Interviewer: What surface of the target does this nanobody cover?

Designer: A helical face and the neighbouring strand of a Dabb family protein from Segeticoccus rhizosphaerae. All structures and mutation effects here are computed, not measured.

Interviewer: The target sequence is: MTIRHIVLFRLREGVSHDDPRVAEAVAGSAGLRTTVPGGEDWRIGADTSGREVSADFGGVGDFETPAVLRAFLTHPDHVAAADRWTRIAVWTVCDLEIPSR

The starting binder is: QVQLVESGGGLVQAGGSLRLSCAASGFTFGVWRMEWYRQAPGKEREGVAELPLGGHGTRYADSVKGRFTISRDNAKNTVYLQMNSLKPEDTAVYYCNVIVIGEWGDQSEYWGQGTQVTVSA

Numbering is sequential along each chain, not by an antibody scheme. In the binder, CDR2's Leu53 rests against target Asp83 and makes a backbone hydrogen bond to it, while CDR3's Ile99 touches target Thr86. Does Leu53→Ser with Ile99→Phe weaken or strengthen the association?

Designer: It greatly weakens the predicted association, leaving no reliable binding geometry. Serine offers less nonpolar surface and phenylalanine may crowd its site, but their effects can't be separated.

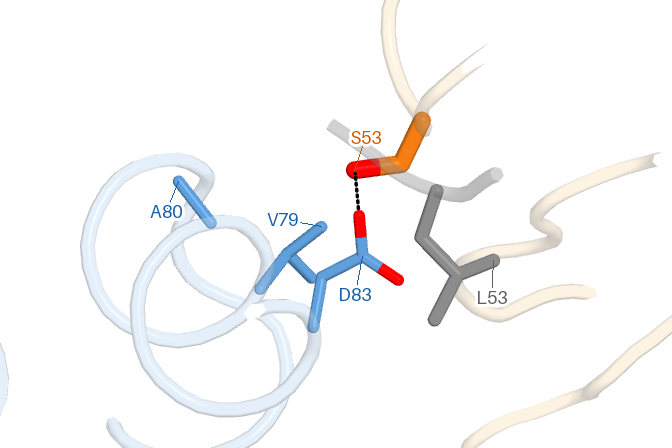
Leu53→Ser, with the old side chain gray, the new one orange, and target Val79, Ala80 and Asp83 blue. Here and below, any dashes link polar atoms that lie close in one sampled model; some don't hold up in repeat predictions, and the text doesn't count them.

Interviewer: In CDR3, Asp106 grazes target Trp91 and Val93, and Glu109 forms a salt bridge with target Arg12. What's the binding outcome of Asp106→Trp with Glu109→His?

Designer: A large predicted reduction, with the binder's placement uncertain. Histidine can't supply the negative charge for that bridge, and the bulky tryptophan may also contribute.

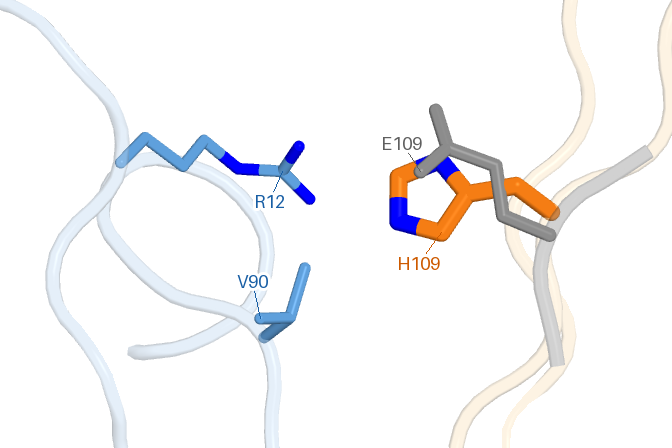
Glu109→His beside target Arg12 and Val90.

Interviewer: Binder Leu53 lies against target Asp83, and CDR3's Ile101 against target Trp91. Rate Leu53→Phe with Ile101→Pro: helps, hurts, or neutral?

Designer: It hurts badly in the prediction, and no dependable arrangement emerges. Proline may distort CDR3, or the aromatic ring may fit poorly against the helix.

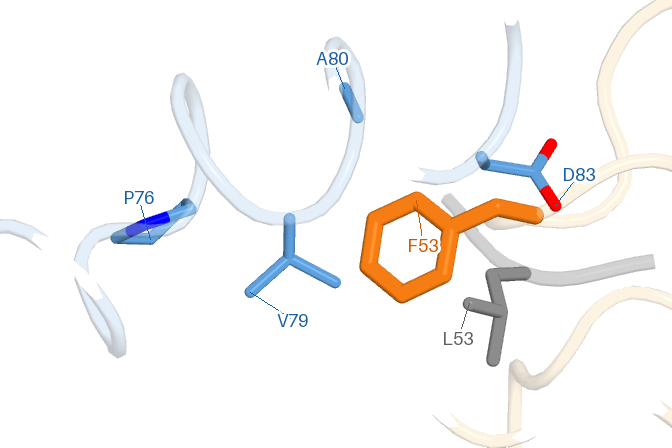
Leu53→Phe near target Pro76, Val79, Ala80 and Asp83.

Interviewer: Binder Gly105 makes a backbone hydrogen bond to target Trp91, which binder Asp106 brushes. Claim: Gly105→Ile with Asp106→Asn binds about as well as the running best. True or false?

Designer: False; predicted binding is far worse. The new contacts are unresolved, though a branched residue may resist a backbone shape that glycine adopts easily.

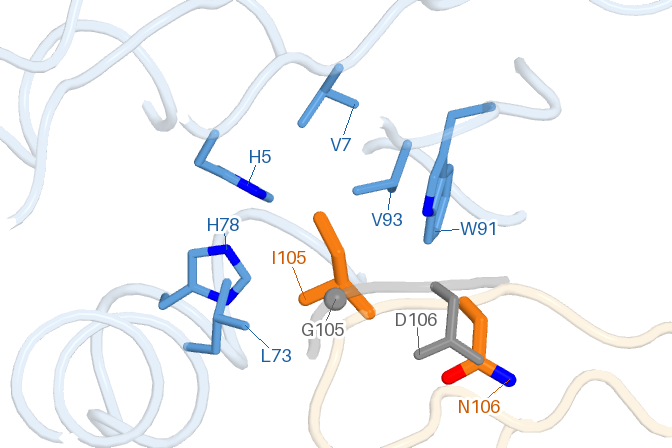
Gly105→Ile and Asp106→Asn near target Leu73, His78, Trp91 and Val93.

Interviewer: CDR2's Glu50 pairs with target Arg87, while binder Asp106 skims target Trp91 and Val93. Would Glu50→Asp with Asp106→Thr compromise the hold?

Designer: Unlikely; the predicted hold stays about the same. The shorter acid keeps the salt bridge and threonine keeps the light contacts, which probably explains it. The starting design remains the running best.

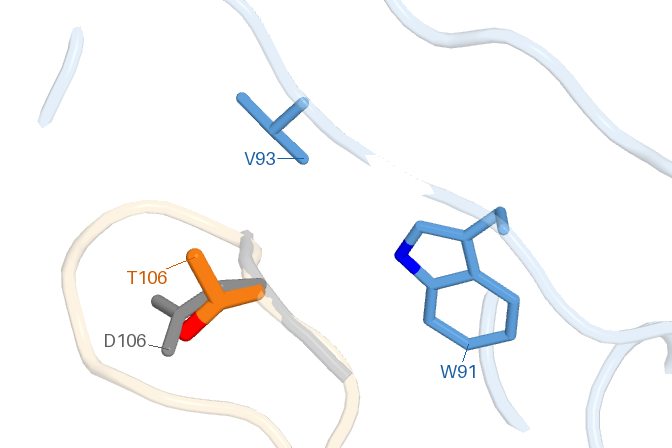
Asp106→Thr beside target Trp91 and Val93.

Interviewer: Binder Ile99 sits against target Thr86. How does Ile99→Trp fare compared with the running best?

Designer: Far worse in the prediction, with no trustworthy docking arrangement. The indole ring is probably too large for the space isoleucine occupies.

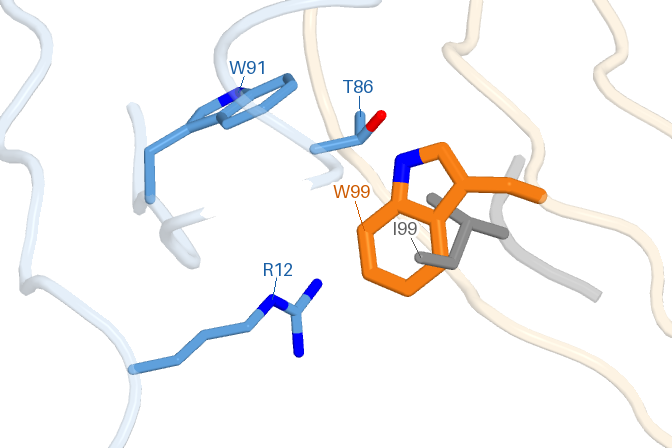
Ile99→Trp among target Arg12, Thr86 and Trp91.

Interviewer: CDR2's Pro52 only just reaches target Asp83. Does Pro52→Tyr weaken or strengthen the association?

Designer: It weakens it, as modelled. Tyrosine also just grazes Asp83, but binder Leu53 loses its packing and hydrogen bond there. New contacts, from binder Phe29 to target Thr74 and binder Ile101 to target Ala82 and Thr86, don't compensate. Proline may serve to position its neighbour.

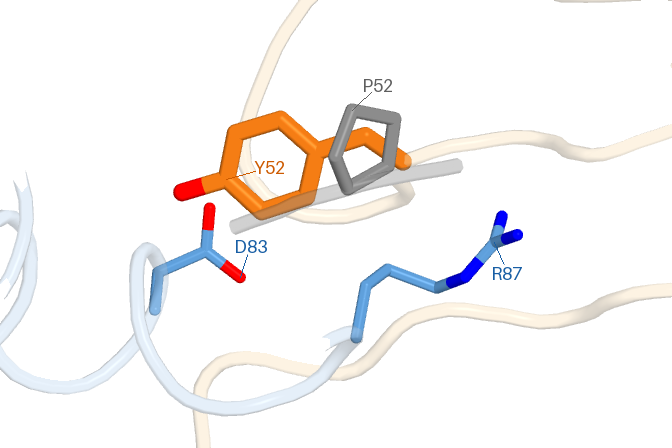
Pro52→Tyr near target Asp83 and Arg87.

Interviewer: CDR1's Phe29 has no consistent target contact, and CDR3's Glu103 leans on target Arg70. What's the outcome of Phe29→Lys with Glu103→Asp?

Designer: A predicted improvement, making this the running best. Binder Asp103 touches target Arg70 and Thr74 and forms a salt bridge with that arginine. Less favorably, binder Lys29 approaches the same positive charge, and target Asp83 loses its bridge to binder Arg33 while nearing binder Glu50. The new bridge plausibly drives the gain, but this variant isolates neither mutation.

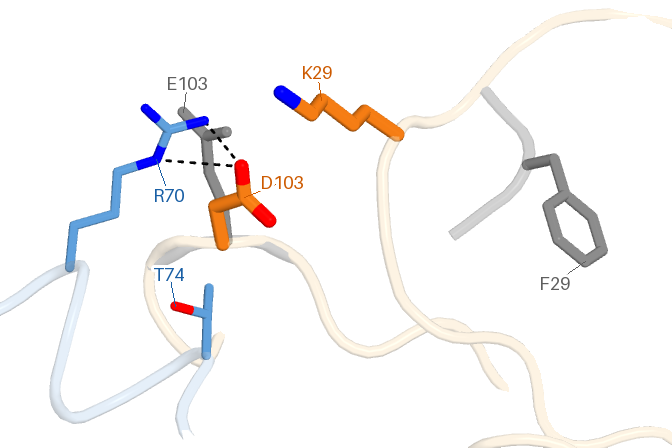
Glu103→Asp and Phe29→Lys near target Arg70 and Thr74.

Interviewer: Binder Leu53 now contacts target Ala82 and Asp83, keeping its backbone hydrogen bond. Does Leu53→His help, hurt, or do neither?

Designer: It hurts predicted binding severely. Histidine touches target Val79 instead and the hydrogen bond disappears, although binder Arg33 regains its bridge to target Asp83. A flat, polar ring seems a poor substitute for leucine against this helix.

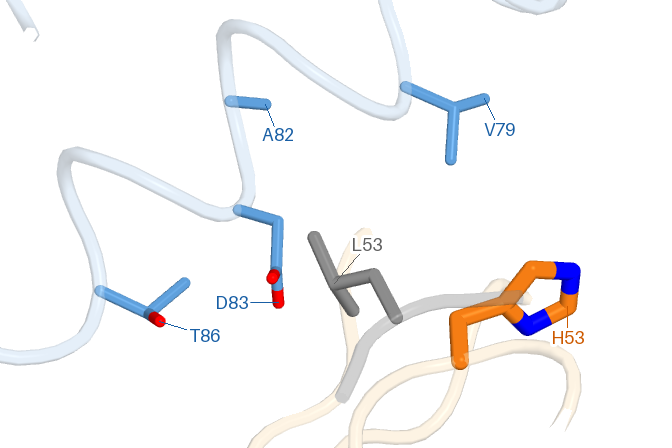
Leu53→His beside target Val79, Ala82, Asp83 and Thr86.

Interviewer: Binder Ile99 meets target Thr86, and binder Asp106 skirts target Trp91 and Val93. True or false: Ile99→Leu with Asp106→Lys roughly matches the running best?

Designer: False; it is predicted to bind far worse, without settling into a credible complex. Either the altered branching or the charge reversal could be responsible.

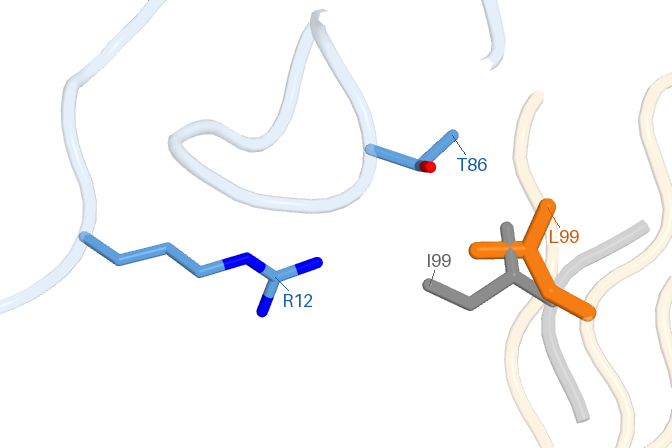
Ile99→Leu near target Arg12 and Thr86.

Interviewer: Would Asp106→Leu alone, at that glancing contact with target Trp91 and Val93, compromise the hold?

Designer: Yes, the expected loss is large. Leucine only brushes Val93, and binder Arg33 comes away from target Thr86. Such small contact changes don't explain the drop; perhaps the loop needs a small polar residue here, as aspartate and threonine both are.

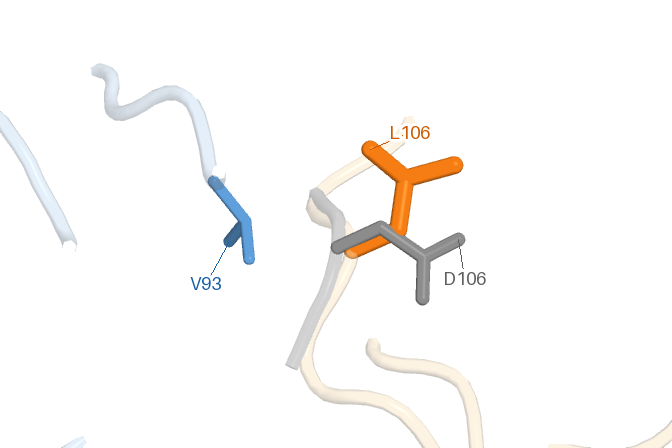
Asp106→Leu beside target Val93.

Interviewer: Binder Ile101 presses against target Trp91. How does Ile101→Val fare?

Designer: Better, by prediction, and it becomes the running best. Valine keeps the Trp91 contact with one less carbon. The contacts offer no clear explanation, though a smaller branched side chain may let CDR3 settle more comfortably.

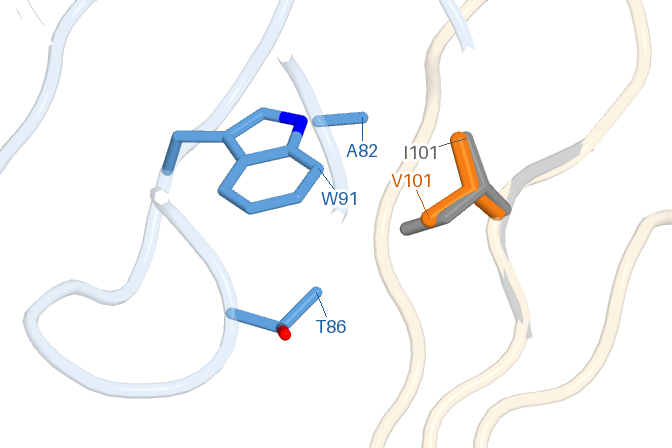
Ile101→Val among target Ala82, Thr86 and Trp91.

Interviewer: Binder Val101 touches target Trp91, while binder Asp103 bridges to target Arg70 and touches Thr74. Does Val101→Ile with Asp103→Pro weaken or strengthen the association?

Designer: It sharply weakens the modelled association. Proline only skims target Arg70 and Leu73. Losing that salt bridge probably compounds the return to isoleucine, despite a new bridge between binder Arg59 and target Asp83.

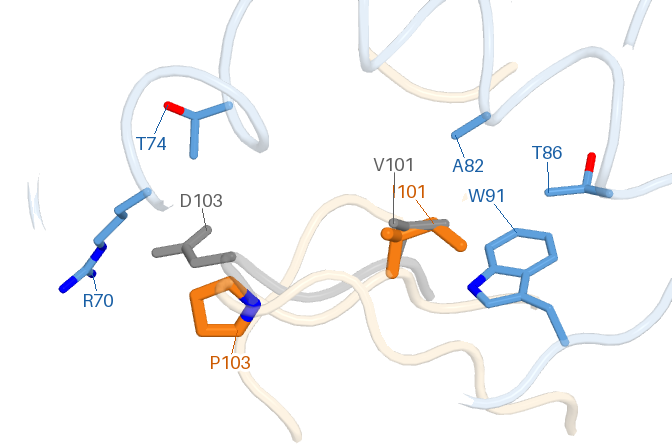
Asp103→Pro and Val101→Ile near target Arg70, Thr74 and Trp91.

Interviewer: Binder Leu53 now spans target Ala82, Asp83 and Thr86, with binder Val101 on target Trp91. What comes of Leu53→Trp with Val101→Ile?

Designer: A large reduction in predicted binding. Tryptophan lies against target Val79 and Asp83 without the backbone hydrogen bond, while isoleucine touches target Ala82 and Trp91. The big ring may displace CDR2, though restoring isoleucine probably costs something too.

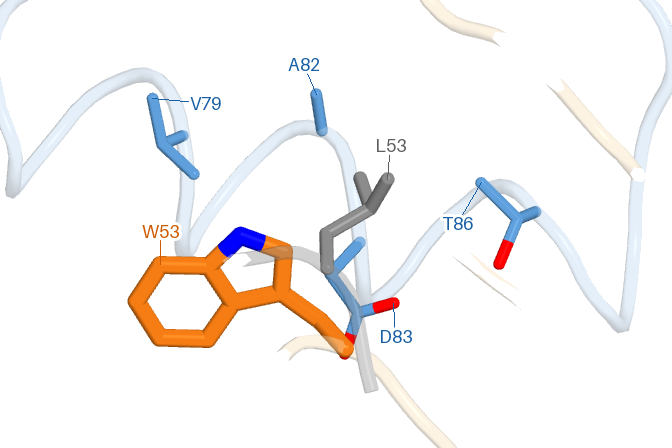
Leu53→Trp beside target Val79, Ala82, Asp83 and Thr86.

Interviewer: Binder Asp103 engages target Arg70 and Thr74, and binder Gly105 hydrogen-bonds to target Trp91. How would you rate Asp103→Ala with Gly105→Tyr?

Designer: It hurts greatly, as computed. Alanine touches Arg70 but can't form the salt bridge. Tyrosine keeps the backbone bond and reaches target Val7, Leu73, His78, Ala82, Trp91 and Val93, yet binder Gln107 loses its hydrogen bond to target Ala89's backbone. The polar losses may outweigh the added packing.

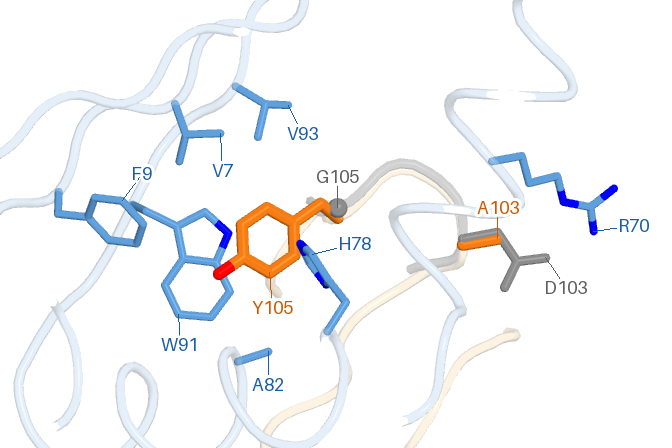
Gly105→Tyr and Asp103→Ala near target Val7, Arg70, His78 and Trp91.

Interviewer: Leu53→Pro replaces the leucine covering target Ala82, Asp83 and Thr86. Claim: this variant and the running best bind about equally. True or false?

Designer: False; predicted binding is worse. Proline retains only the Asp83 contact and lacks the amide hydrogen for donating a backbone hydrogen bond. Those losses apparently exceed what binder Val31 gains at target Val79, and binder Arg33 at target Asp83 and Arg87.

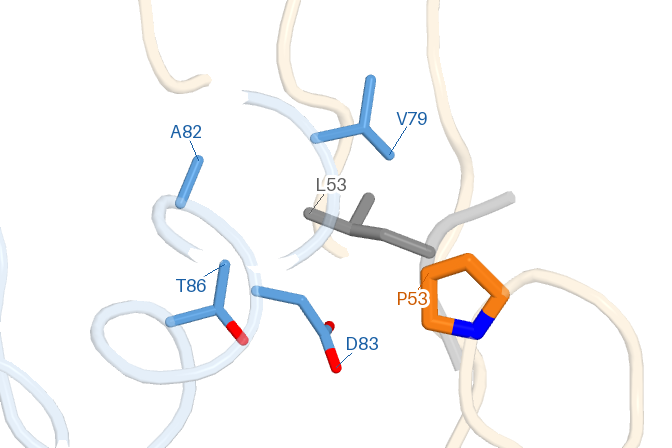
Leu53→Pro beside target Val79, Ala82, Asp83 and Thr86.

Interviewer: With binder Leu53 on that same patch and binder Asp103 on target Arg70 and Thr74, would Leu53→Ile with Asp103→Glu loosen the hold?

Designer: Yes, the prediction is a weaker hold, although the backbone hydrogen bond and salt bridge both survive. Isoleucine trades target Ala82 and Thr86 for Val79, and glutamate loses packing against target Arg70. Shape and reach seem to matter, but either mutation could be responsible.

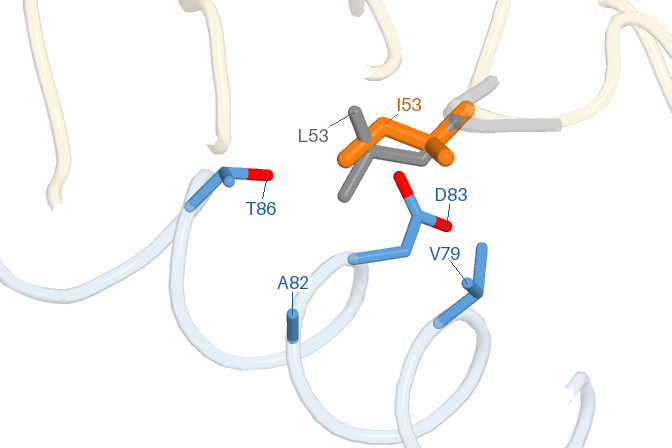
Leu53→Ile beside target Val79, Ala82, Asp83 and Thr86.

Interviewer: Binder Gly105 bonds through its backbone to target Trp91. How does Gly105→Tyr fare by itself?

Designer: Worse than the running best, as modelled. Tyrosine again keeps that bond and packs widely, while binder Gln107 loses its bond to target Ala89, suggesting that the ring nudges the loop out of alignment. The drop is smaller than with Asp103→Ala included, which supports a role for that aspartate.

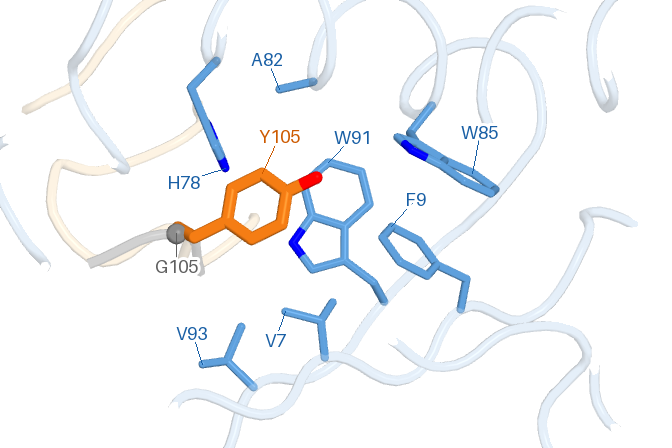
Gly105→Tyr among target Val7, His78, Ala82, Trp91 and Val93.

Interviewer: Binder Pro52 grazes target Asp83, and binder Leu53 covers target Ala82, Asp83 and Thr86. Does Pro52→Val with Leu53→Asp weaken or strengthen the association?

Designer: It is predicted to weaken it greatly. Neither new residue stays in contact with the target. Aspartate may be repelled by target Asp83, and removing proline may loosen the loop.

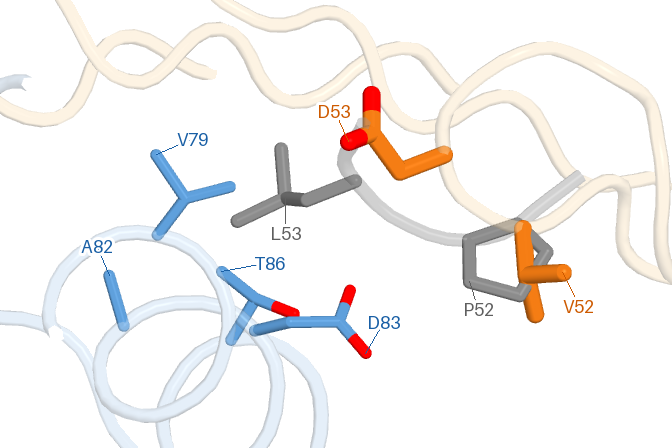
Leu53→Asp and Pro52→Val near target Val79, Ala82, Asp83 and Thr86.

Interviewer: Which design comes out best overall?

Designer: The one carrying Phe29→Lys, Glu103→Asp and Ile101→Val. It is predicted to bind far better than the start, with a confidently modelled interface.

Its sequence is: QVQLVESGGGLVQAGGSLRLSCAASGFTKGVWRMEWYRQAPGKEREGVAELPLGGHGTRYADSVKGRFTISRDNAKNTVYLQMNSLKPEDTAVYYCNVIVVGDWGDQSEYWGQGTQVTVSA

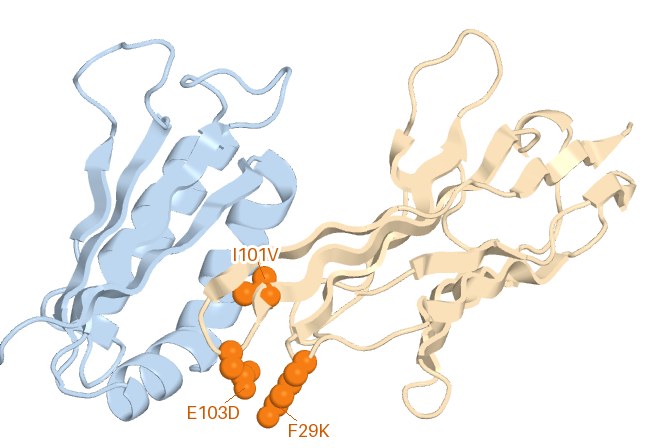
The final complex, with the target pale blue, the binder pale orange and the mutated side chains as orange spheres.

Interviewer: What does this target want from a binder?

Designer: The predictions favor acids facing its arginines: binder Asp103 at target Arg70, Glu50 at target Arg87, where aspartate also seems acceptable, and Glu109 at target Arg12. They also favor modest aliphatic side chains: binder Leu53 across target Ala82, Asp83 and Thr86, Ile99 on target Thr86, and Val101 on target Trp91.

Binder Gly105 and Gln107 supply hydrogen bonds along the target strand, and binder Trp104 covers target Pro66, Leu69 and Arg70, although no variant tests positions 104 or 107. Proline at binder position 52 and a small polar residue at 106 appear useful despite scant contact, while the value of binder Lys29 remains uncertain.

The predictions argue against aromatic rings at binder positions 52, 53, 99 and 105, against leucine at 106, and against giving up Leu53 or the charge at 103. On this surface, they favor preserving fit and hydrogen bonds over adding bulk.